# Designing a nanobody against the UBC core domain of Arabidopsis E2 39

The target is the UBC core domain of putative ubiquitin-conjugating enzyme E2 39 from Arabidopsis thaliana.

Target sequence: NWVKDIQKEWKILDKNLPETIFVRACESRIDLLRAVIIGAEGTPYHDGLFFFDIQFPDTYPSVPPKVHYHSGGLRINPNLYKCGKVCLSLISTWTGKKREKWLPKESTMLQLLVSIQALILNEKPYYNEPGYEKSMGTPLGESYSKDYSENVFVFSLKTMH

Starting nanobody, numbered sequentially along the chain: EVQLVESGGGLVQPGRSLTLSCAASGFTFEDGLSGWYRQAPGKQRELVAAIFSRKTYYADSVKGRFTISRDNAKNSIYLQMNSLRPEDTALYYCAKVTDPWWLYGSSENLMYWGQGTQVTVSS

All structures and binding effects here come from computation, not measurement.

## CDR3 and the target's strands

Round 1 is Y104G, and the variant is predicted to bind about as tightly as the starting design, which remains our reference. Neither tyrosine nor glycine at this CDR3 position keeps a contact with the target, so removing the ring probably leaves little to lose.

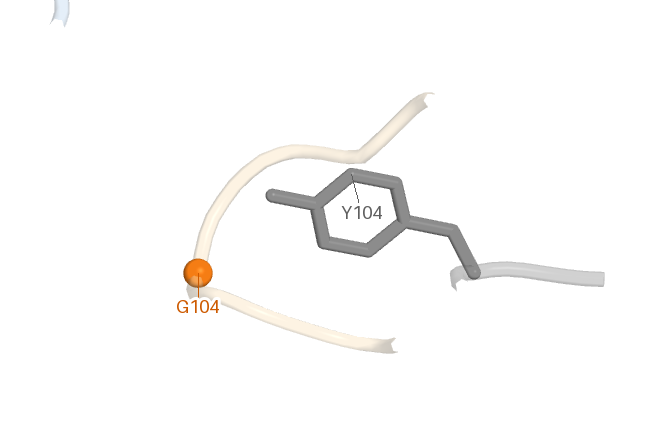
Y104G, with the old binder overlaid on the new pose and no target residue near enough to draw; close-ups show old side chains in gray, new ones in orange and target residues in blue. Only one of the repeated predictions is pictured each time, with dashes for its possible hydrogen bonds; the text follows the consensus of the predictions, so the two can differ.

In round 2, G32S+Y104W, the modelled interaction gains strength over the reference. Binder position 32, in CDR1, only grazes target R24 before and after. W104, however, settles against target L32, D53 to Q55 and K66 to H68, while the backbones of binder G105 and S106 hydrogen-bond to target D53 and R34. The broad indole plausibly anchors the loop, though neither change is tested alone. Both carry forward.

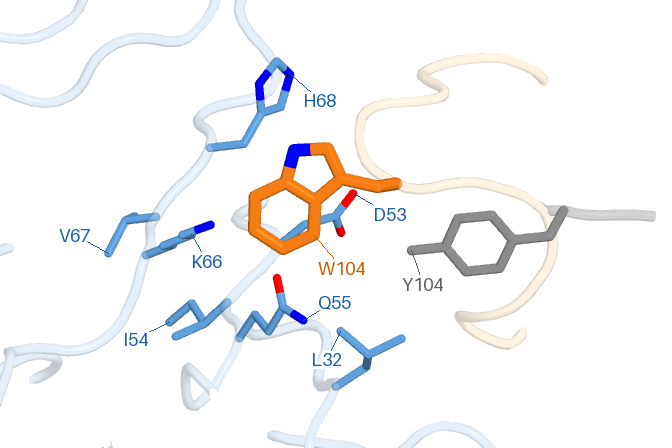
Y104W, overlaid on the new pose, with target L32, D53 to Q55 and K66 to H68.

Round 3 tries W101Y, and neither variant nor reference is predicted to be the better binder. Both rings sit at the fringe of the interface, brushing target C26, which may be why the swap matters little at this stage. W101 stays.

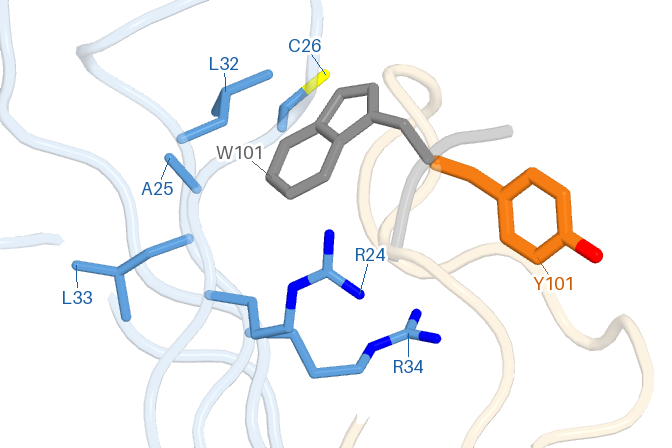
W101Y beside target R24 to C26 and L32 to R34.

In round 4, L33M+W101N+W104N+M111Y is expected to make binding much weaker. The variant cannot be placed reliably, so its contacts are unknown. In the reference, binder L33 lies on target F22 and V36, M111 on target L49 and F51, and W104 across a wide patch. Disturbing all that packing at once is a plausible cause, and nothing is kept.

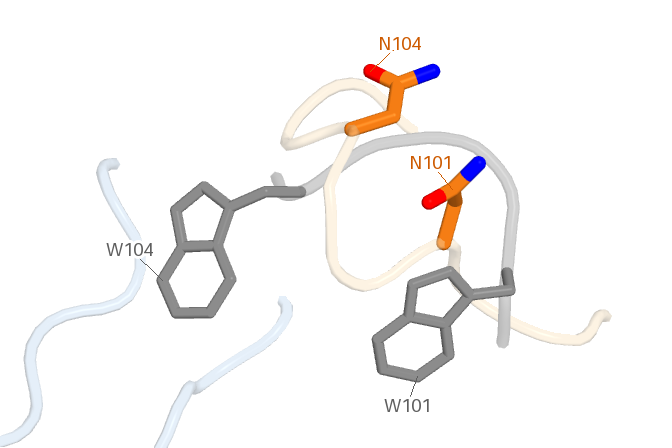
W104N and W101N, overlaid on the new pose, with no target residue in drawing range.

Round 5 modifies CDR3 through G105H+S107T, and predicted affinity falls. The binder loses the hydrogen bonds from the G105 backbone to target D53 and from S107 to target H70, and neither replacement finds a lasting contact. A flexible glycine and a small serine may let this stretch lie close to the target, and both stay.

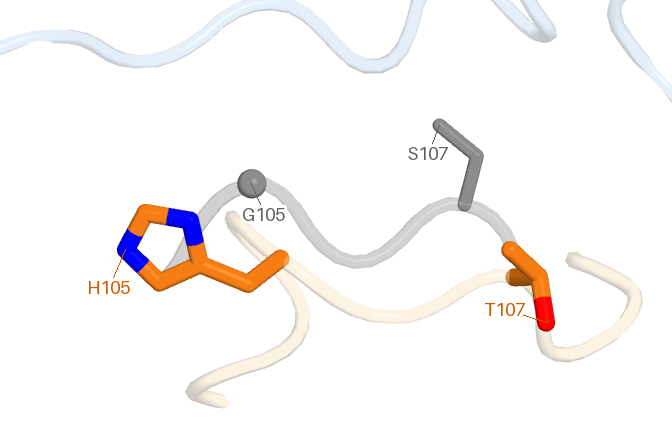
G105H and S107T, overlaid on the new pose, with no target residue close enough to show.

## The loops around target R24 and R34

With S53E+P100D+M111L in round 6, the complex is predicted to be tighter than the reference. In CDR3, L111 keeps methionine's contacts with target L49 and F51 and adds target M160, a good match for an aliphatic side chain. D100 trades proline's packing on target R24 and R34 for a backbone hydrogen bond to R34. E53, in CDR2, has no stable partner in this model. The credit cannot be divided, and all three changes enter the reference.

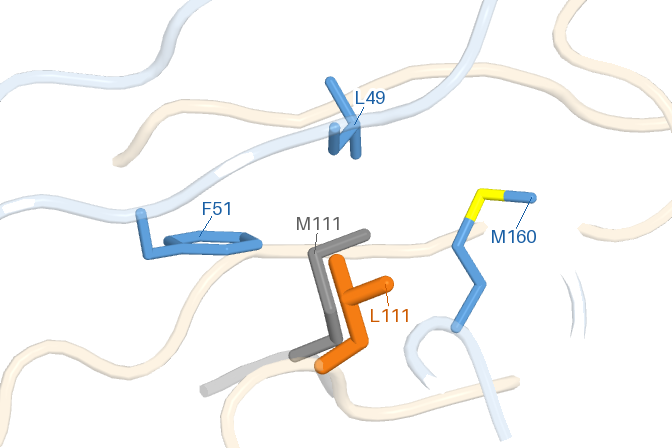
M111L with target L49, F51 and M160.

Round 7 brings T98P+L103G+E108D+N109E, all in CDR3, and the computed interaction gains strength. Their own contacts do not explain it: position 103 gives up target L32, P98 and D108 hold nothing, and E109 only skims target H161.

The effect may be indirect, since proline restricts a backbone and glycine frees it. In the resulting model, binder W101 gains a backbone hydrogen bond to target R34 and rests on target V36 and F51. W102 lies against target R24 and V36, and W104 covers target C26, L32 to R34 and D53. Framework Y37 also bonds to the backbone of target D47, although binder D99 loses its salt bridge to target R24. The set carries forward.

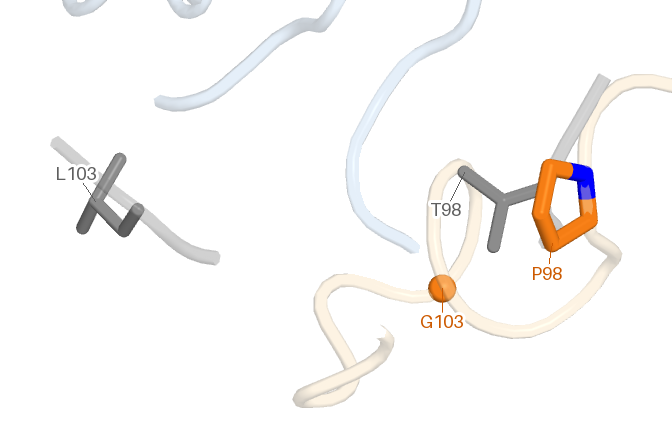
L103G and T98P, overlaid on the new pose, with no target residue near enough to draw.

Round 8 compares D31E+W101Y+W104I+L111V with the reference, and the reference is by far the better predicted binder. Y101 keeps the backbone bond to target R34 and V111 still reaches target M160, but I104 loses the whole patch that tryptophan covered. Binder E31 also sits near the like charge of target E27. Lost aromatic packing and repulsion are both reasonable suspects, and the changes are dropped.

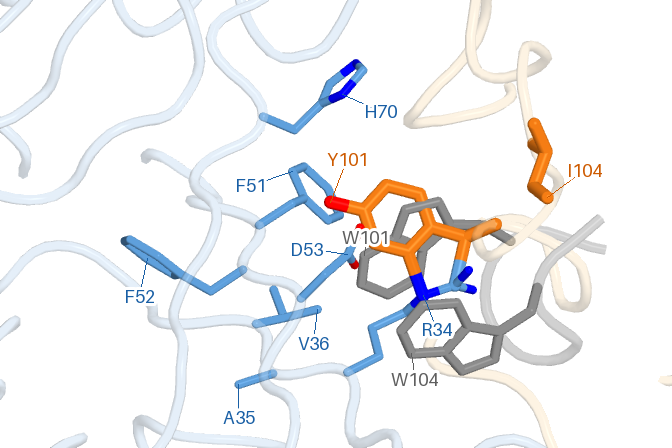
W101Y and W104I with target R34 to V36, F51 to D53 and H70.

In round 9, there is reason to expect that D31Y makes binding slightly stronger. This CDR1 position keeps its backbone hydrogen bond to target R24, and the new ring now packs against that residue too. Aromatic rings pair well with arginine, which could account for the small gain. Y31 joins the reference.

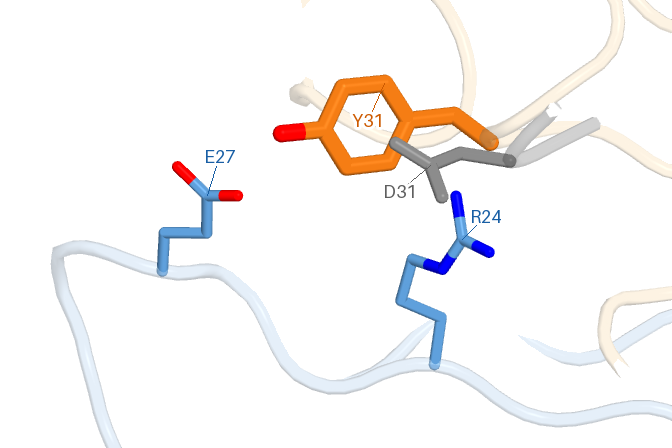
D31Y beside target R24 and E27.

## CDR2 and the CDR3 aromatics

Round 10 alters the binder through F52Y+T56N+W102E, and predicted affinity falls sharply. In CDR2, Y52 retains target F22 and R24 but loses V23, while position 56 stays marginal. Binder W102 had covered target F22 to R24, R34 and V36; glutamate holds none of them, and the pose shifts. Despite its arginines, this patch seems to suit a broad ring better than an acid, though W102E is not isolated. The reference stands.

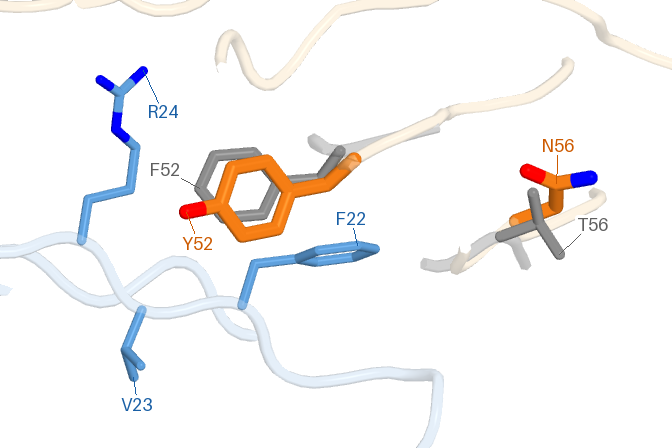
F52Y and T56N with target F22, V23 and R24.

In round 11, Y57T+W101Y, the modelled interaction loses much of its strength and the pair is discarded. No trustworthy pose emerges, so any explanation is tentative. Binder Y57, in CDR2, normally rests on target E19, T20 and I38, which threonine may be too short to span. W101Y was neutral in round 3, but position 101 has since become more engaged, so it cannot be cleared.

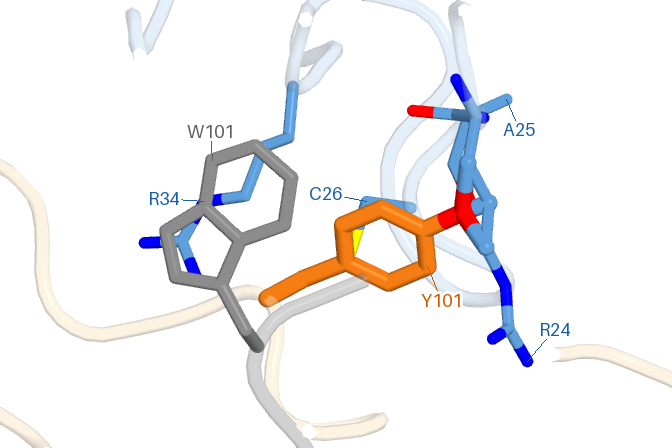
W101Y, overlaid on the new pose, with target R24 to C26 and R34.

Round 12 is F29L+K55R+W101Y+E109N, and of the two designs the reference is predicted to bind better, so it stays. R55 preserves lysine's hydrogen bonds to the backbone of target P18 and I21, and Y101 preserves the contacts with target R34, V36 and F51 while adding bonds to the target backbone. Binder positions 29 and 109 contribute little contact. A salt bridge that binder E53 now makes with target R24 disappears, but the contacts offer no clear cause.

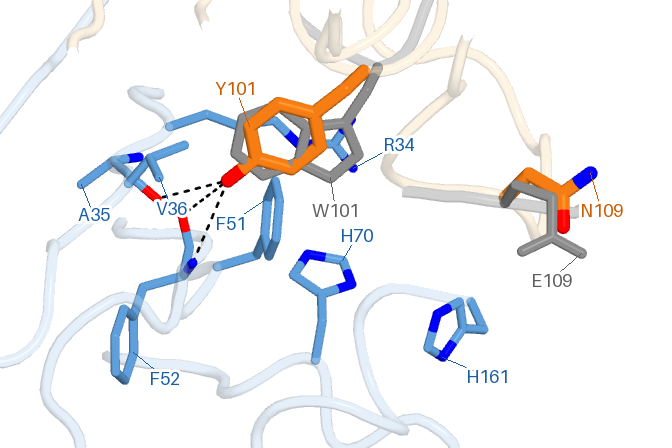
W101Y and E109N with target R34 to V36, F51, F52, H70 and H161.

In round 13, Y31E+K55Y+D100E+W104Y is expected to weaken binding. Y55 hydrogen-bonds to target D14 but abandons the backbone of target P18 and I21, and E31 lacks tyrosine's packing on target R24. Y104 keeps much of tryptophan's patch, and position 100 remains peripheral. The losses at 55 and 31 look the likelier causes, and none of the changes is retained.

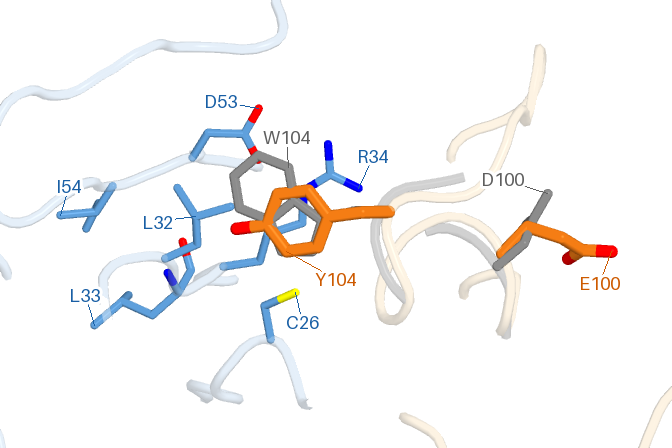
W104Y and D100E with target C26, L32 to R34, D53 and I54.

Round 14 introduces K55R+W101F+W104Y, and computed affinity holds steady. R55 still bonds to the backbone of target P18 and I21, and F101 still lies on target R34, V36 and F51. Y104 covers the same residues as tryptophan and adds bonds to the backbone of target L33 and I54. Each replacement appears to do its predecessor's job, and with no gain the reference is unchanged.

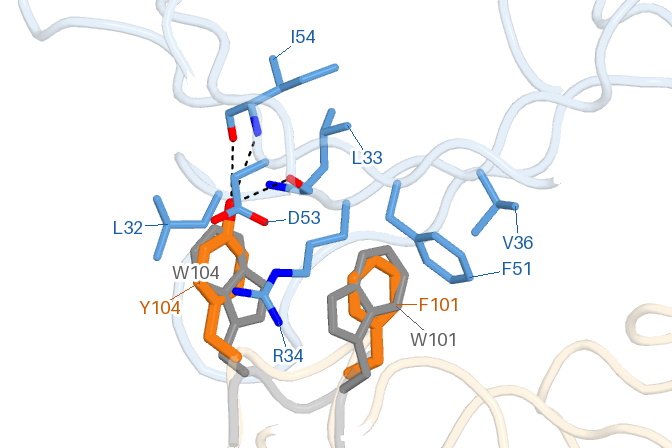
W104Y and W101F with target L32 to R34, V36, F51, D53 and I54.

## The surfaces around target F51 and F22

With E53Q+L111W in round 15, the complex is predicted to be far less tight than the reference. Neutral Q53 loses the salt bridge to target R24. W111 touches target L49, F51 and M160, but elsewhere binder K55 loses its bond to target I21 and W104 leaves target D53. Either the lost charge or the added bulk could be responsible, and neither change is kept.

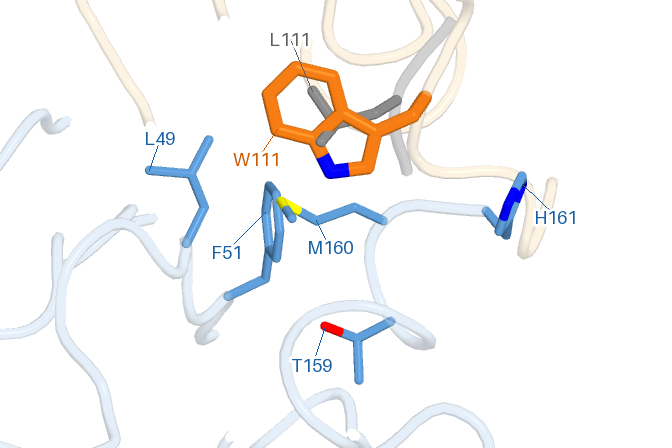
L111W with target L49, F51 and T159 to H161.

In round 16, Y31D+W104Y+E109N, the modelled interaction keeps about the strength of the reference, which stays in place. D31 gives up ring packing on target R24, while Y104 bonds to the backbone of target R24, L33 and R34, and N109 engages target F51 and H70. Gains and losses may cancel. Binder E53's salt bridge also vanishes here, so its loss alone is a doubtful explanation for rounds 12 and 15.

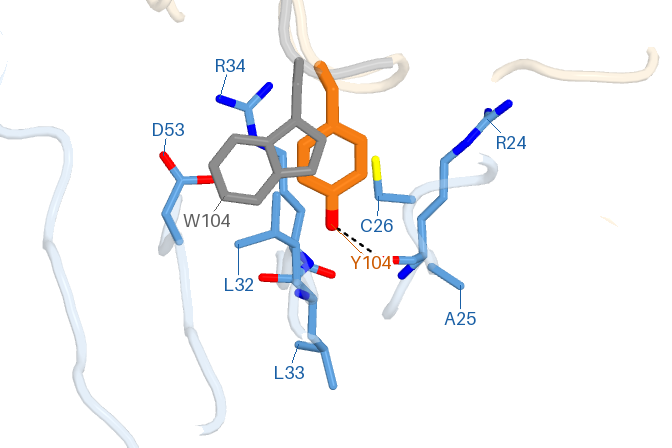
W104Y with target R24 to C26, L32 to R34 and D53.

Round 17 tests E53F+W101Y+W104Y+E109N, and the better predicted binder is the reference, by a wide margin. The pose shifts, F53 and Y104 make no lasting contact, and Y101 keeps only its backbone bond to target R34. The last three changes each appeared in neutral variants, which casts suspicion on E53F, although the combination could also be at fault. The set is dropped.

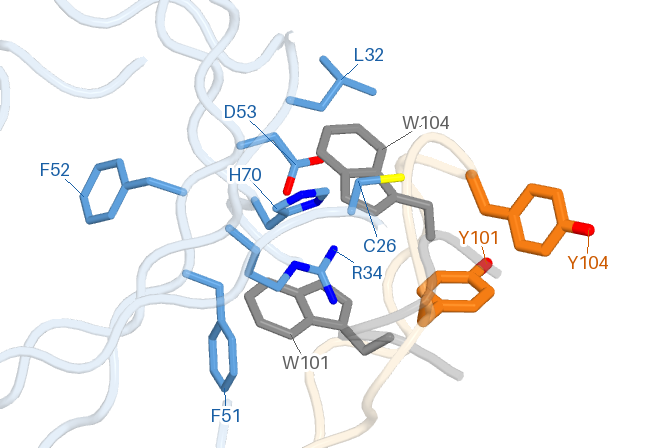
W101Y and W104Y with target C26, L32, R34, F51 to D53 and H70.

In round 18, K55L+L110V is expected to make binding much weaker. V110, in CDR3, keeps target F51 and adds M160. Leucine's side chain cannot donate hydrogen bonds, so L55 loses the backbone of target P18 and I21 and merely brushes target F22. Nearby, binder F52 and E53 both let go of target R24. This suggests that a donor at 55 helps seat CDR2, though L110V may share the blame. Neither is carried forward.

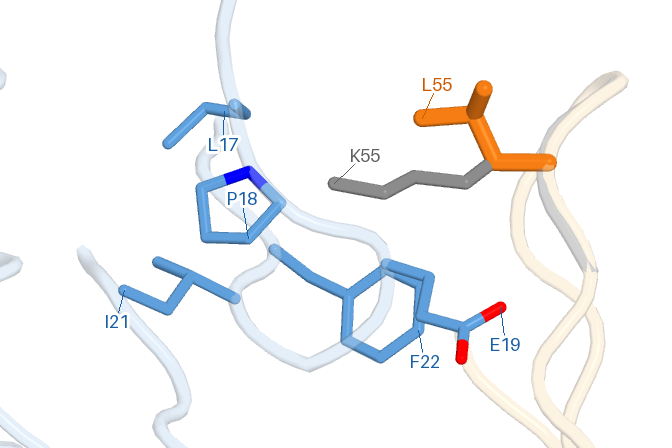
K55L with target L17 to E19, I21 and F22.

## The interface as a whole

The best design is the reference from round 9, carrying D31Y+G32S+S53E+T98P+P100D+L103G+Y104W+E108D+N109E+M111L. It is predicted to bind far better than the start, and its interface is modelled with confidence.

Final sequence: EVQLVESGGGLVQPGRSLTLSCAASGFTFEYSLSGWYRQAPGKQRELVAAIFERKTYYADSVKGRFTISRDNAKNSIYLQMNSLRPEDTALYYCAKVPDDWWGWGSSDELLYWGQGTQVTVSS

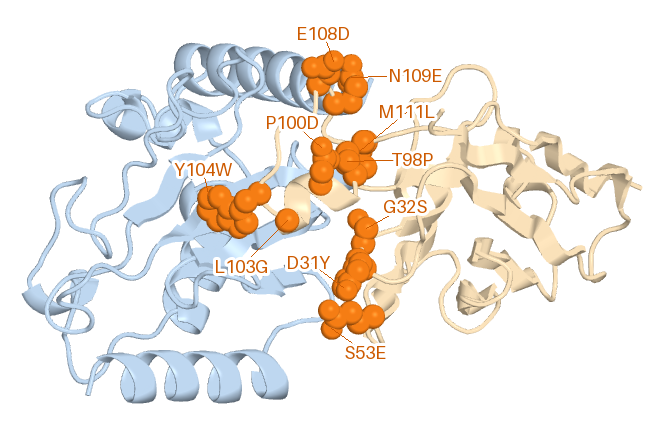
The final complex, with the target in pale blue, the binder in pale orange and side chains that differ from the start as orange spheres.

The predictions favor aromatic side chains at binder 101, 102 and 104, spread over the target's strands around F22, R24, R34, V36 and F51. Tryptophan serves at all three. Phenylalanine at 101 and tyrosine at 104 can match it in some combinations, whereas every variant with Y101 after round 7 is predicted to bind less well. The rest of CDR3 does best with the set containing P98 and G103, with small G105 and S107, and with leucine at 111 against target L49 and M160.

In CDR2, the models favor a long, positively charged donor at 55 for the backbone of target P18 and I21, rings at 52 and 57, and glutamate at 53 near target R24. Tyrosine at 31 in CDR1 adds a little against that same arginine. Most of these preferences are inferred from grouped changes. With that limit, the predictions argue against stripping rings from binder 57, 102 or an engaged 104, putting leucine or tyrosine at 55, replacing E53 with a neutral residue, or placing a bulky aromatic at 111.